Target, a SAF domain-containing protein from Actinoplanes lutulentus (possibly a single domain of it): MVGVPVRLADPTALTLVRAGQRVDLLHPGDPGTAVASNALVLEVSGKGDPTTGGLLLALRPDEAERAVAAADQGFAILIRPG

Starting binder, a nanobody (VHH), numbered sequentially along the chain: QVQLVESGGGVVQAGGSLRLSCAASGSISNIKRVAWYRQAPGNVRRLVAAILLRSGDTNYEDSVRGRFTISRDNAENTVSLQMNSLKPEDTAIYYCNVWFFINGVIRPNDSWGQGTQVTVSS

Here is the predicted structure of the unmutated complex.
């Protein structure tokens, strides 16, 4: 697993997610295509601050490469039911 | 820490070409991504092009796709941005930045170089 910081297109989602939850990371241009599935949220930072807020996710190496490829865009997430 | 030096900017007429270079030095270990950004006066810095060093996969801003090419020169440890068919809208300071792997995390470099000015006259 590799830690990857990601920024969200909709920063209000940061108020809905906590460390320890699982999320799907969705491609910024195609929300029907997952960049990563069932990723562990390691850290949530800057809640309520759209300029600095984000998630640190534990990703498989292949998922990490895809996330880094699109890193300058805001991602969407689906929060998995706990 | 990685220090970045951009070069190759200048003044060119519309339709012309320039080739930018990004040299990375310092504590370089396991760079994973190199990207070019640009900032026009009064605007935020925006992505232009990126390359993943392992796969060679590239990504471009829509307005430059087909005109700009990002490439790696392993022999000189540099990444270049070939800019063809330049337009006045391309006028900006161009910066490069890197993402690298350290302590289990792939993260962007915290600092920016001085950039290189590109000016396209009509």
């Amino acid at each position: 697993m590799v830690g990857v910081p990601v920024r969200l297109a909709d920063p209000t989602a940061l108020t809905l997610v906590r460390a320890g939850q699982r999320v799907d990371l969705l491609h910024p241009g195609d929300p029907g295509t997952a960049v990563a599935s069932n990723a562990l949220v390691l850290e949530v930072s800057g809640k309520g601050d759209p300029t600095t807020g984000g998630l640190l996710l534990a990703l498989r190496p292949d998922e990490a490469e895809r996330a880094v490829a699109a890193a300058d865009q805001g991602f969407a997430i689906l929060i998995r039911p706990g | 820490q990685v220090q970045l030096v951009e070069s190759g900017g200048g003044v060119v007429q519309a339709g012309g070409s320039l080739r930018l270079s990004c040299a990375a030095s310092g504590s370089i270990s396991n760079i994973k991504r190199v990207a070019w950004y640009r900032q026009a006066p009064g605007n935020v810095r925006r992505l232009v092009a990126a390359i993943l060093l392992r796969s060679g996969d590239t990504n471009y801003e829509d307005s430059v796709r087909g005109r700009f090419t990002i490439s790696r020169d392993n022999a000189e440890n540099t990444v270049s941005l070939q800019m063809n068919s330049l337009k006045p809208e391309d006028t900006a300071i161009y910066y490069c930045n890197v993402w690298f792997f350290i302590n289990g995390v792939i993260r962007p470099n915290d600092s920016w170089g001085q950039g290189t000015q590109v000016t396209v006259s009509s």

The site on the target comprised strand residues V2, G3, V4, P5 and L56, helical residues E65, V68 and A69, and loop residues M1, A71 and D72. The starting binder met the helix and adjoining loop with R33 (CDR1), L52 and R54 (CDR2), and framework residues Y37 and L47. Its CDR3 lay along the target's N-terminal strand and reached the helix.

All structures were modelled, and every verdict on binding is a prediction drawn from them, not a measurement. Each step applied swaps to the baseline, the best design up to that point.

## Step 1: R33K/G104S

Binder R33 formed a salt bridge with target D72, packed against V68 and hydrogen-bonded to its backbone. Binder G104 made a backbone hydrogen bond with target G3. The variant was predicted to bind about as well as the baseline and was not adopted.

K33 and S104 kept these contacts, while packing against target P5 passed from binder W99 to R107. Lysine preserves the positive charge and a backbone bond needs no particular side chain, which probably explains the tolerance.

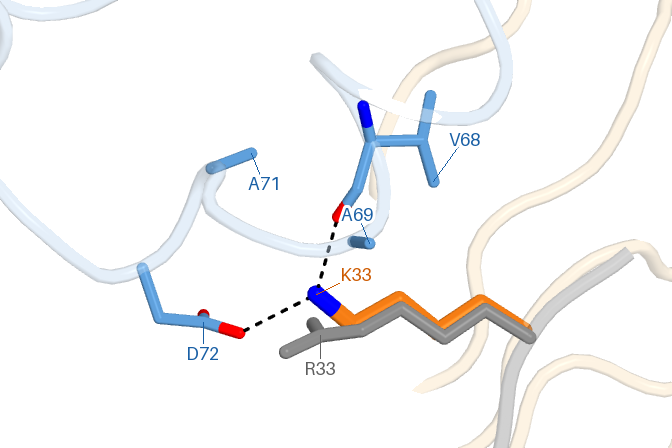
R33K beside target V68, A69, A71 and D72, with the old side chain in gray, the new one in orange and target residues in blue. In every panel, a dashed line is a polar contact in that particular model; a bond that most other predictions lack is treated as absent in the text.

## Step 2: R33Q/F101Q

Binder R33 engaged target V68 and D72, and binder F101 lay against target V2. Introducing the two glutamines was predicted to lower binding sharply.

The variant could not be placed reliably on the target. Glutamine cannot form a salt bridge and is a poor substitute for a hydrophobic ring, so either swap may have contributed.

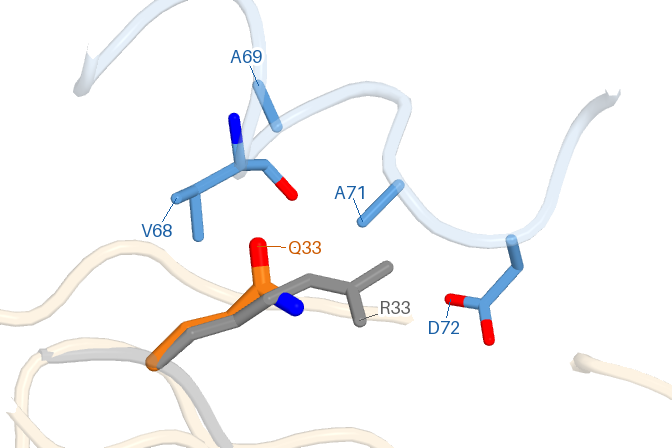
R33Q laid onto the earlier design's pose, near target V68 and D72.

## Step 3: R33L/L52F

Binder R33 paired with target D72, and binder L52 rested on A69 of the target helix. Predicted binding deteriorated greatly.

No dependable complex emerged. Leucine left no charge at position 33 to answer D72, and phenylalanine may have been too bulky against the helix.

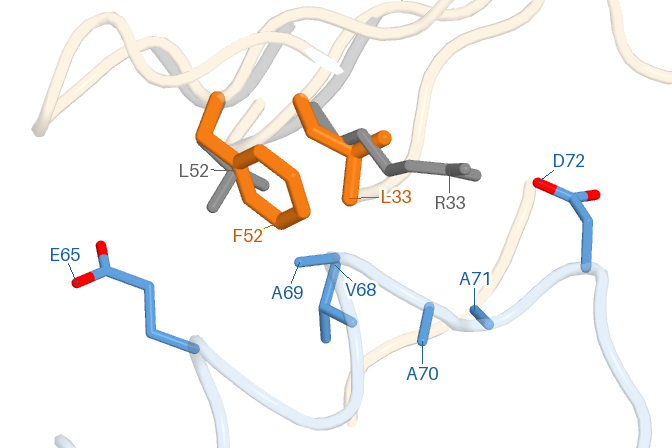
R33L/L52F laid onto the earlier design's pose, near target V68, A69 and D72.

## Step 4: L52F/R54E

In CDR2, L52 touched target A69 and R54 formed a salt bridge with target E65. Binding was expected to be far weaker than the baseline's.

The binding mode was uncertain. Glutamate at 54 would face another acid, and that repulsion could have compounded any crowding from F52.

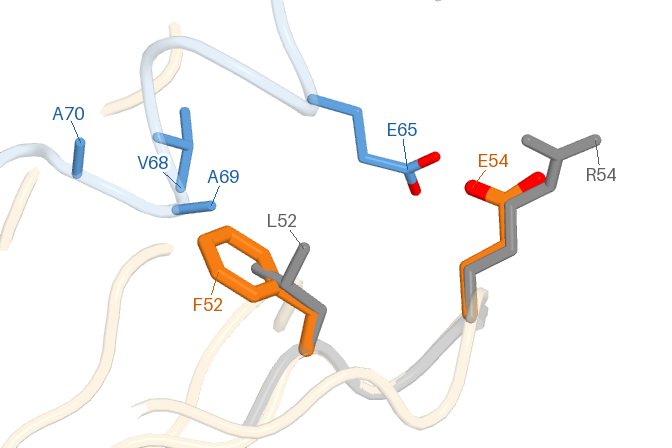
L52F/R54E laid onto the earlier design's pose, near target E65, V68 and A69.

## Step 5: R33S/L52E

These swaps replaced the binder arginine that reached target V68 and D72, and the leucine that covered target A69. In silico, the pair looked like a major downgrade.

The model settled on no convincing arrangement. Serine is short and uncharged, and E52 would bring an acid onto a nonpolar spot near target E65, both plausible penalties.

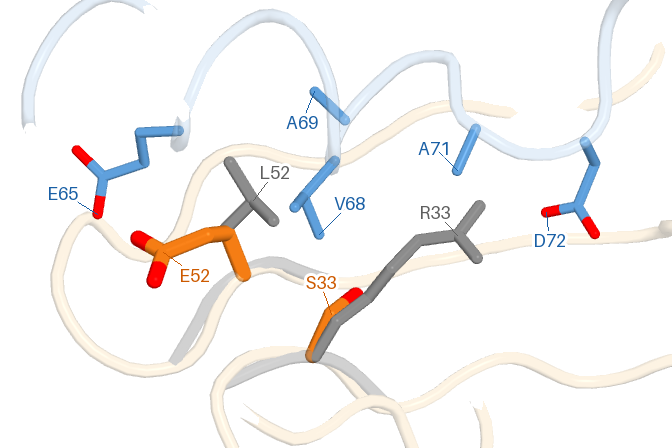
R33S/L52E laid onto the earlier design's pose, near target E65, A69 and D72.

## Step 6: L52K/G104L

Binder L52 contacted target A69, and binder G104 bonded to the backbone of target G3. The variant was predicted to be a much worse binder than the baseline.

Its position on the target was unresolved. A charged lysine may have suited A69 poorly, and leucine may have hindered a CDR3 conformation open to glycine, but the effects could not be separated.

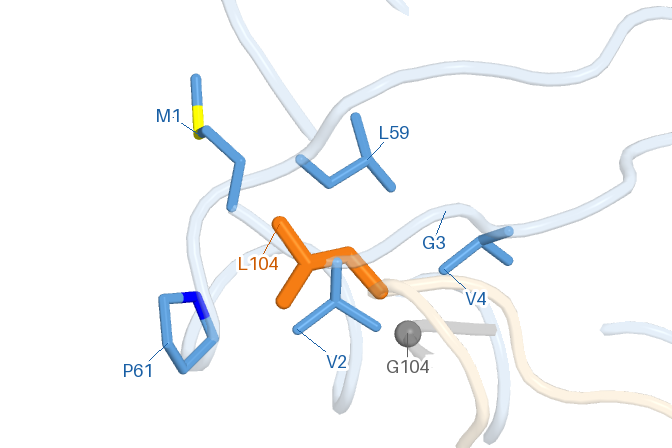
G104L laid onto the earlier design's pose, near target M1, V2, G3 and V4.

## Step 7: R54T/I106T

Binder R54 paired with target E65. Binder I106 packed against target V2 and V68 and made a backbone hydrogen bond with G3. The two threonines were predicted to reduce binding severely.

No trustworthy pose was obtained. The swaps removed the charge facing E65 and shrank the hydrophobic side chain spanning the target's strand and helix, and either loss could have mattered.

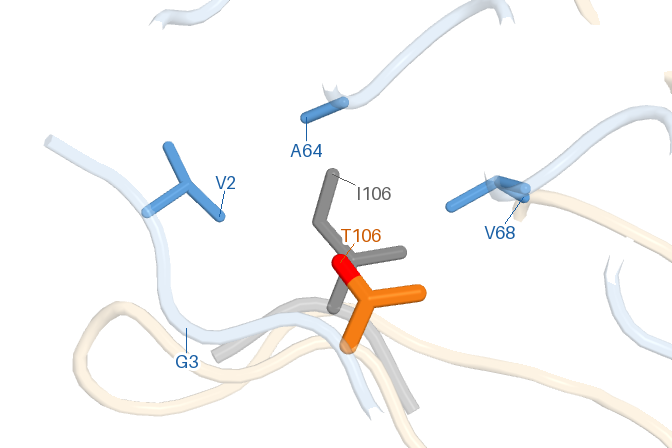
I106T beside target V2, G3, A64 and V68.

## Step 8: L52F/G104P

Binder L52 sat on target A69, while G104 paired with target G3 through the main chain. Modelled binding fell off steeply.

The complex was poorly defined. Proline lacks a backbone NH and restricts the chain, so it may have disrupted pairing with the target strand. F52 again remained a possible cause.

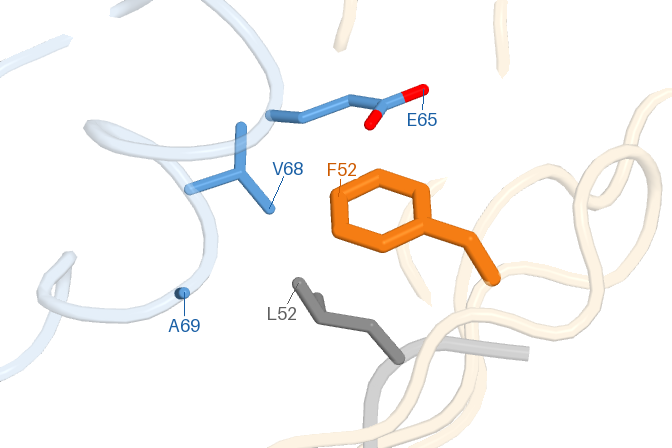
L52F beside target E65, V68 and A69.

## Step 9: R33L/I106N

Binder R33 and I106 both touched target V68, with R33 also reaching D72 and I106 reaching V2 and G3. Expected binding was much weaker than the baseline's.

No reliable docking resulted. The swaps put a nonpolar residue opposite an acid and a polar one between valines, probably a mismatch in both places.

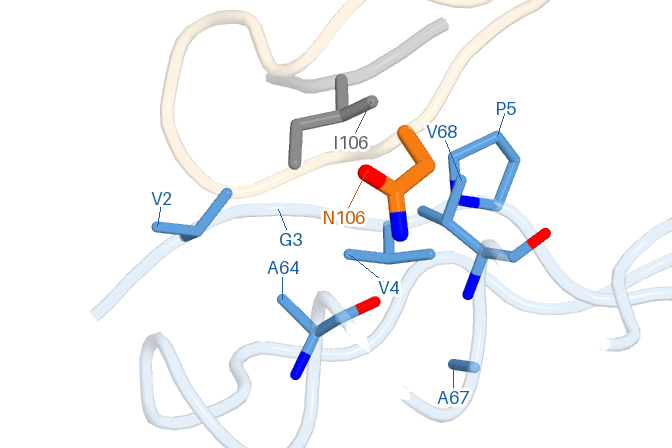
I106N laid onto the earlier design's pose, near target V2, G3 and V68.

## Step 10: G104F/V105A

Both binder residues met target G3, G104 through a backbone hydrogen bond and V105 through packing. Computationally, this was a large step down.

The model gave no credible placement. Alanine offers less surface to cover G3, and a ring at 104 may have disturbed the loop.

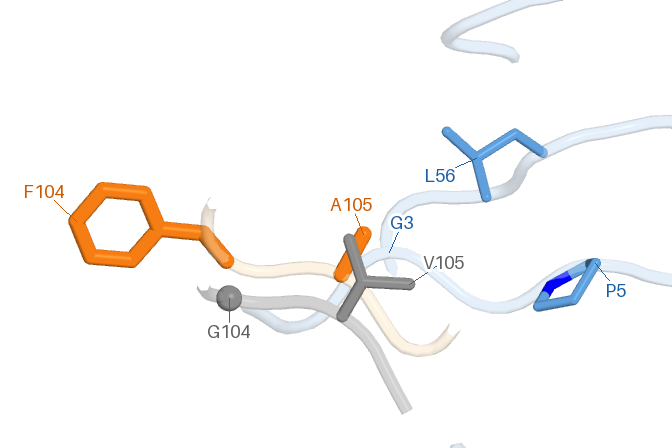
G104F/V105A beside target G3, P5 and L56.

## Step 11: K32R/R33K

Binder K32 had no steady target contact, whereas R33 engaged target V68 and D72. The variant was predicted to be a far better binder and became the baseline.

R32 formed a salt bridge with target E65, and binder R54 lost its own. K33 retained the arginine's contacts, and packing against target P5 shifted from binder W99 to R107, as in step 1. Neighbouring CDR1 residues now met both target acids, which may have anchored the helix better. K32R was never tested alone, so the gain belonged to the pair.

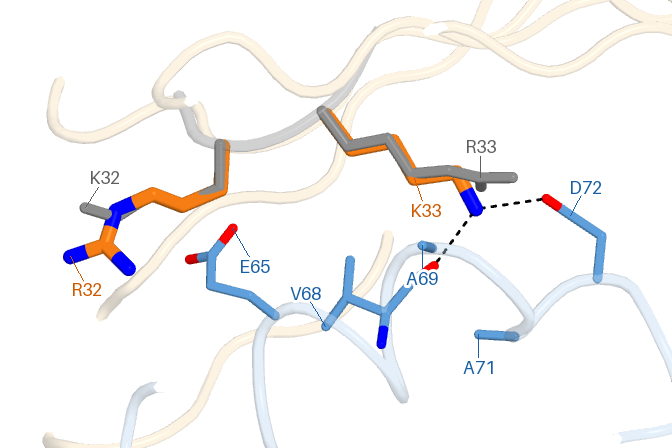
K32R/R33K beside target E65, V68 and D72.

## Step 12: L53S/F100L/G104S

Binder L53 and F100 had no consistent contact with the target, and G104 bonded to the backbone of target G3. Introducing the three swaps raised predicted binding, and all were carried forward.

S104 kept the backbone bond, and S53 and L100 likewise made no steady contact. The contacts did not explain the gain, although an effect on loop shape was possible.

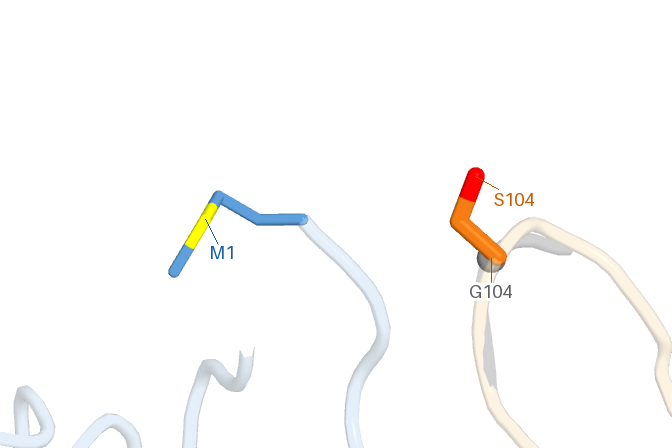
G104S beside target M1.

## Step 13: L52F/S104I/I106V

Binder L52 touched target A69, S104 and I106 bonded to target G3, and I106 also packed against V2 and V68. Predicted binding worsened greatly.

The binder found no well-supported pose. Possible causes included crowding by F52, backbone strain from the β-branched I104 and the shorter reach of V106.

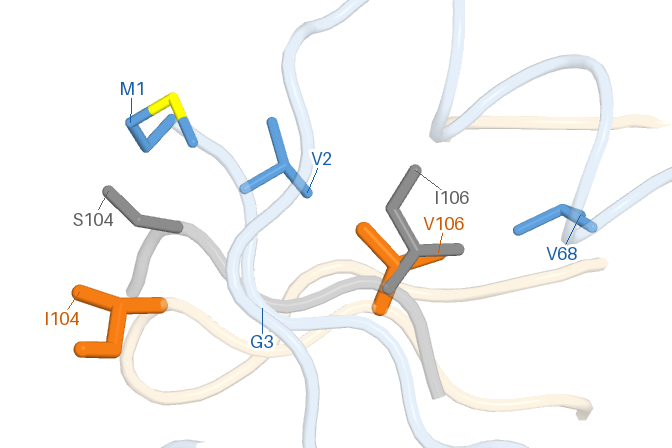
S104I/I106V beside target M1, V2, G3 and V68.

## Step 14: S104Q/V105M/R107K

In CDR3, S104 hydrogen-bonded to target G3, V105 packed against it, and R107 lay on target P5. Binding was expected to be on par with the baseline's, and the swaps were not kept.

All these contacts persisted, and M105 also reached target L56 without a net benefit. This stretch appeared to accept several side chains while its backbone pairing held.

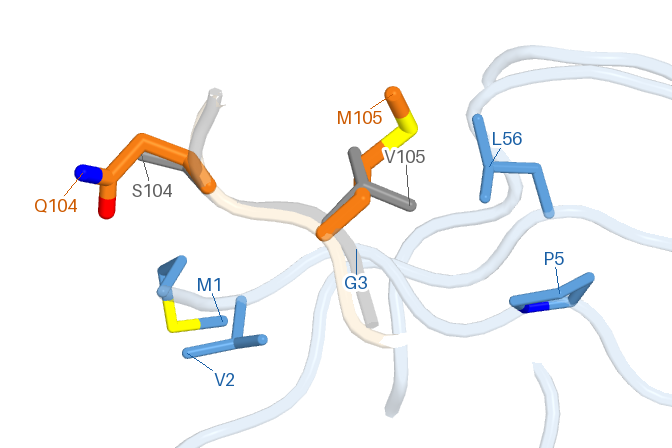
S104Q/V105M beside target G3, P5 and L56.

## Step 15: R32F/K33Q/P108L

Binder R32 and K33 formed the salt bridges with target E65 and D72, and P108 only grazed target P5. The computed result was a severe downgrade.

The interface could no longer be modelled with confidence. Losing both positive charges was a plausible cause, although P108L may also have altered CDR3.

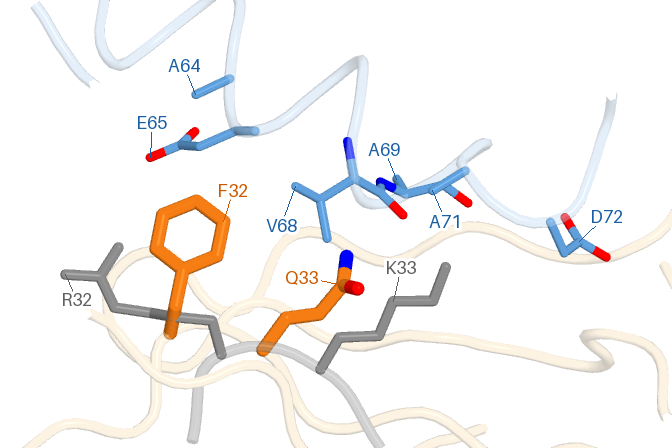
R32F/K33Q beside target E65, V68 and D72.

## Step 16: L52V/F101Y

Binder L52 packed against target A69, while F101 by now only brushed target V2. The variant was predicted to bind far worse than the baseline.

V52 still touched A69 and Y101 packed against V2, so the contacts did not account for the drop. A poorer fit of the shorter valine or a cost from the added hydroxyl was possible.

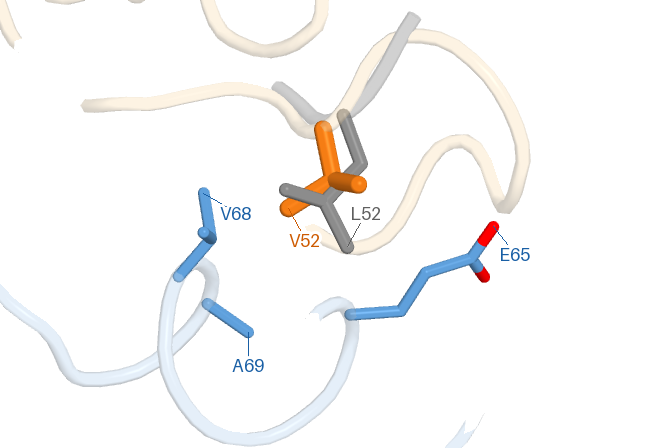
L52V beside target E65, V68 and A69.

## Step 17: S104R/R107W

Binder S104 bonded to the backbone of target G3, and R107 rested on target P5. The swaps were predicted to increase binding and were adopted.

R104 and W107 kept the same partners. Aromatic rings pack well against proline, which may have helped, but neither swap was tested alone.

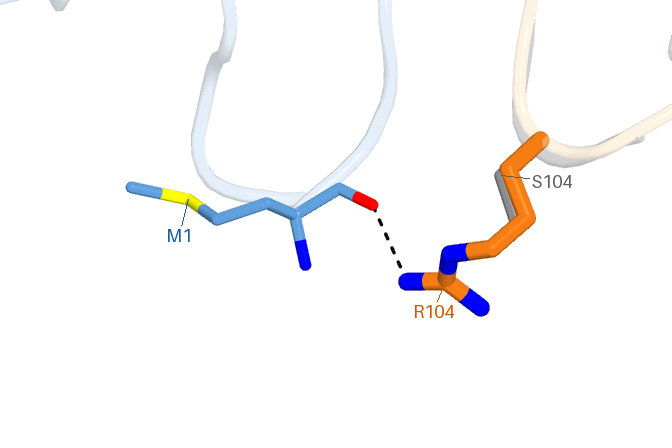
S104R beside target M1.

## Final design

The best design overall was that of step 17: QVQLVESGGGVVQAGGSLRLSCAASGSISNIRKVAWYRQAPGNVRRLVAAILSRSGDTNYEDSVRGRFTISRDNAENTVSLQMNSLKPEDTAIYYCNVWLFINRVIWPNDSWGQGTQVTVSS

It differed from the start by K32R/R33K/L53S/F100L/G104R/R107W, had a confidently modelled interface and was predicted to bind far better.

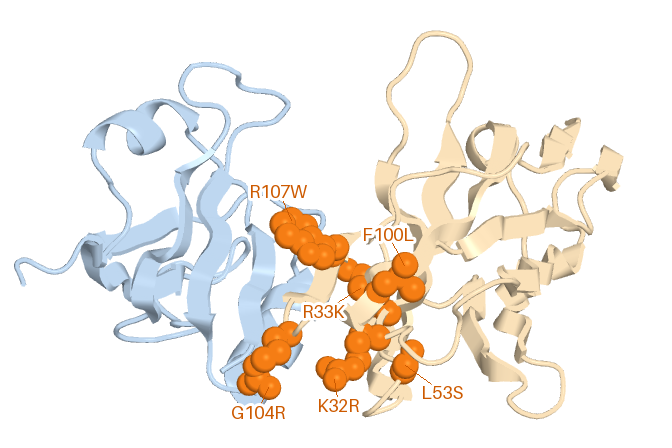
The whole final complex, with the target in pale blue, the binder in pale orange and side chains that differ from the start as orange spheres.

## What the target wants from a binder

The predictions favored positive charges facing target E65 and D72, best supplied by binder R32 and K33. Arginine also served at 33, whereas every variant with a neutral residue there fared far worse. Binder Y37 and L47, both contacting D72, and W99, on target V68 and A71, were never varied.

They also favored nonpolar packing by binder L52 on target A69 and by I106 between target V2 and V68. Every replacement of either accompanied a large predicted loss, though always alongside other swaps.

Along the target strand, the favored designs kept backbone hydrogen bonds from binder 104 and 106 to G3. Valine or methionine at 105 covered G3, and the best design placed W107 on target P5. Position 104 accepted glycine, serine, glutamine or arginine, while proline and large hydrophobic residues appeared there only in much poorer variants. On this evidence, those are best avoided, as are acids facing the target helix and polar residues at 52 or 106.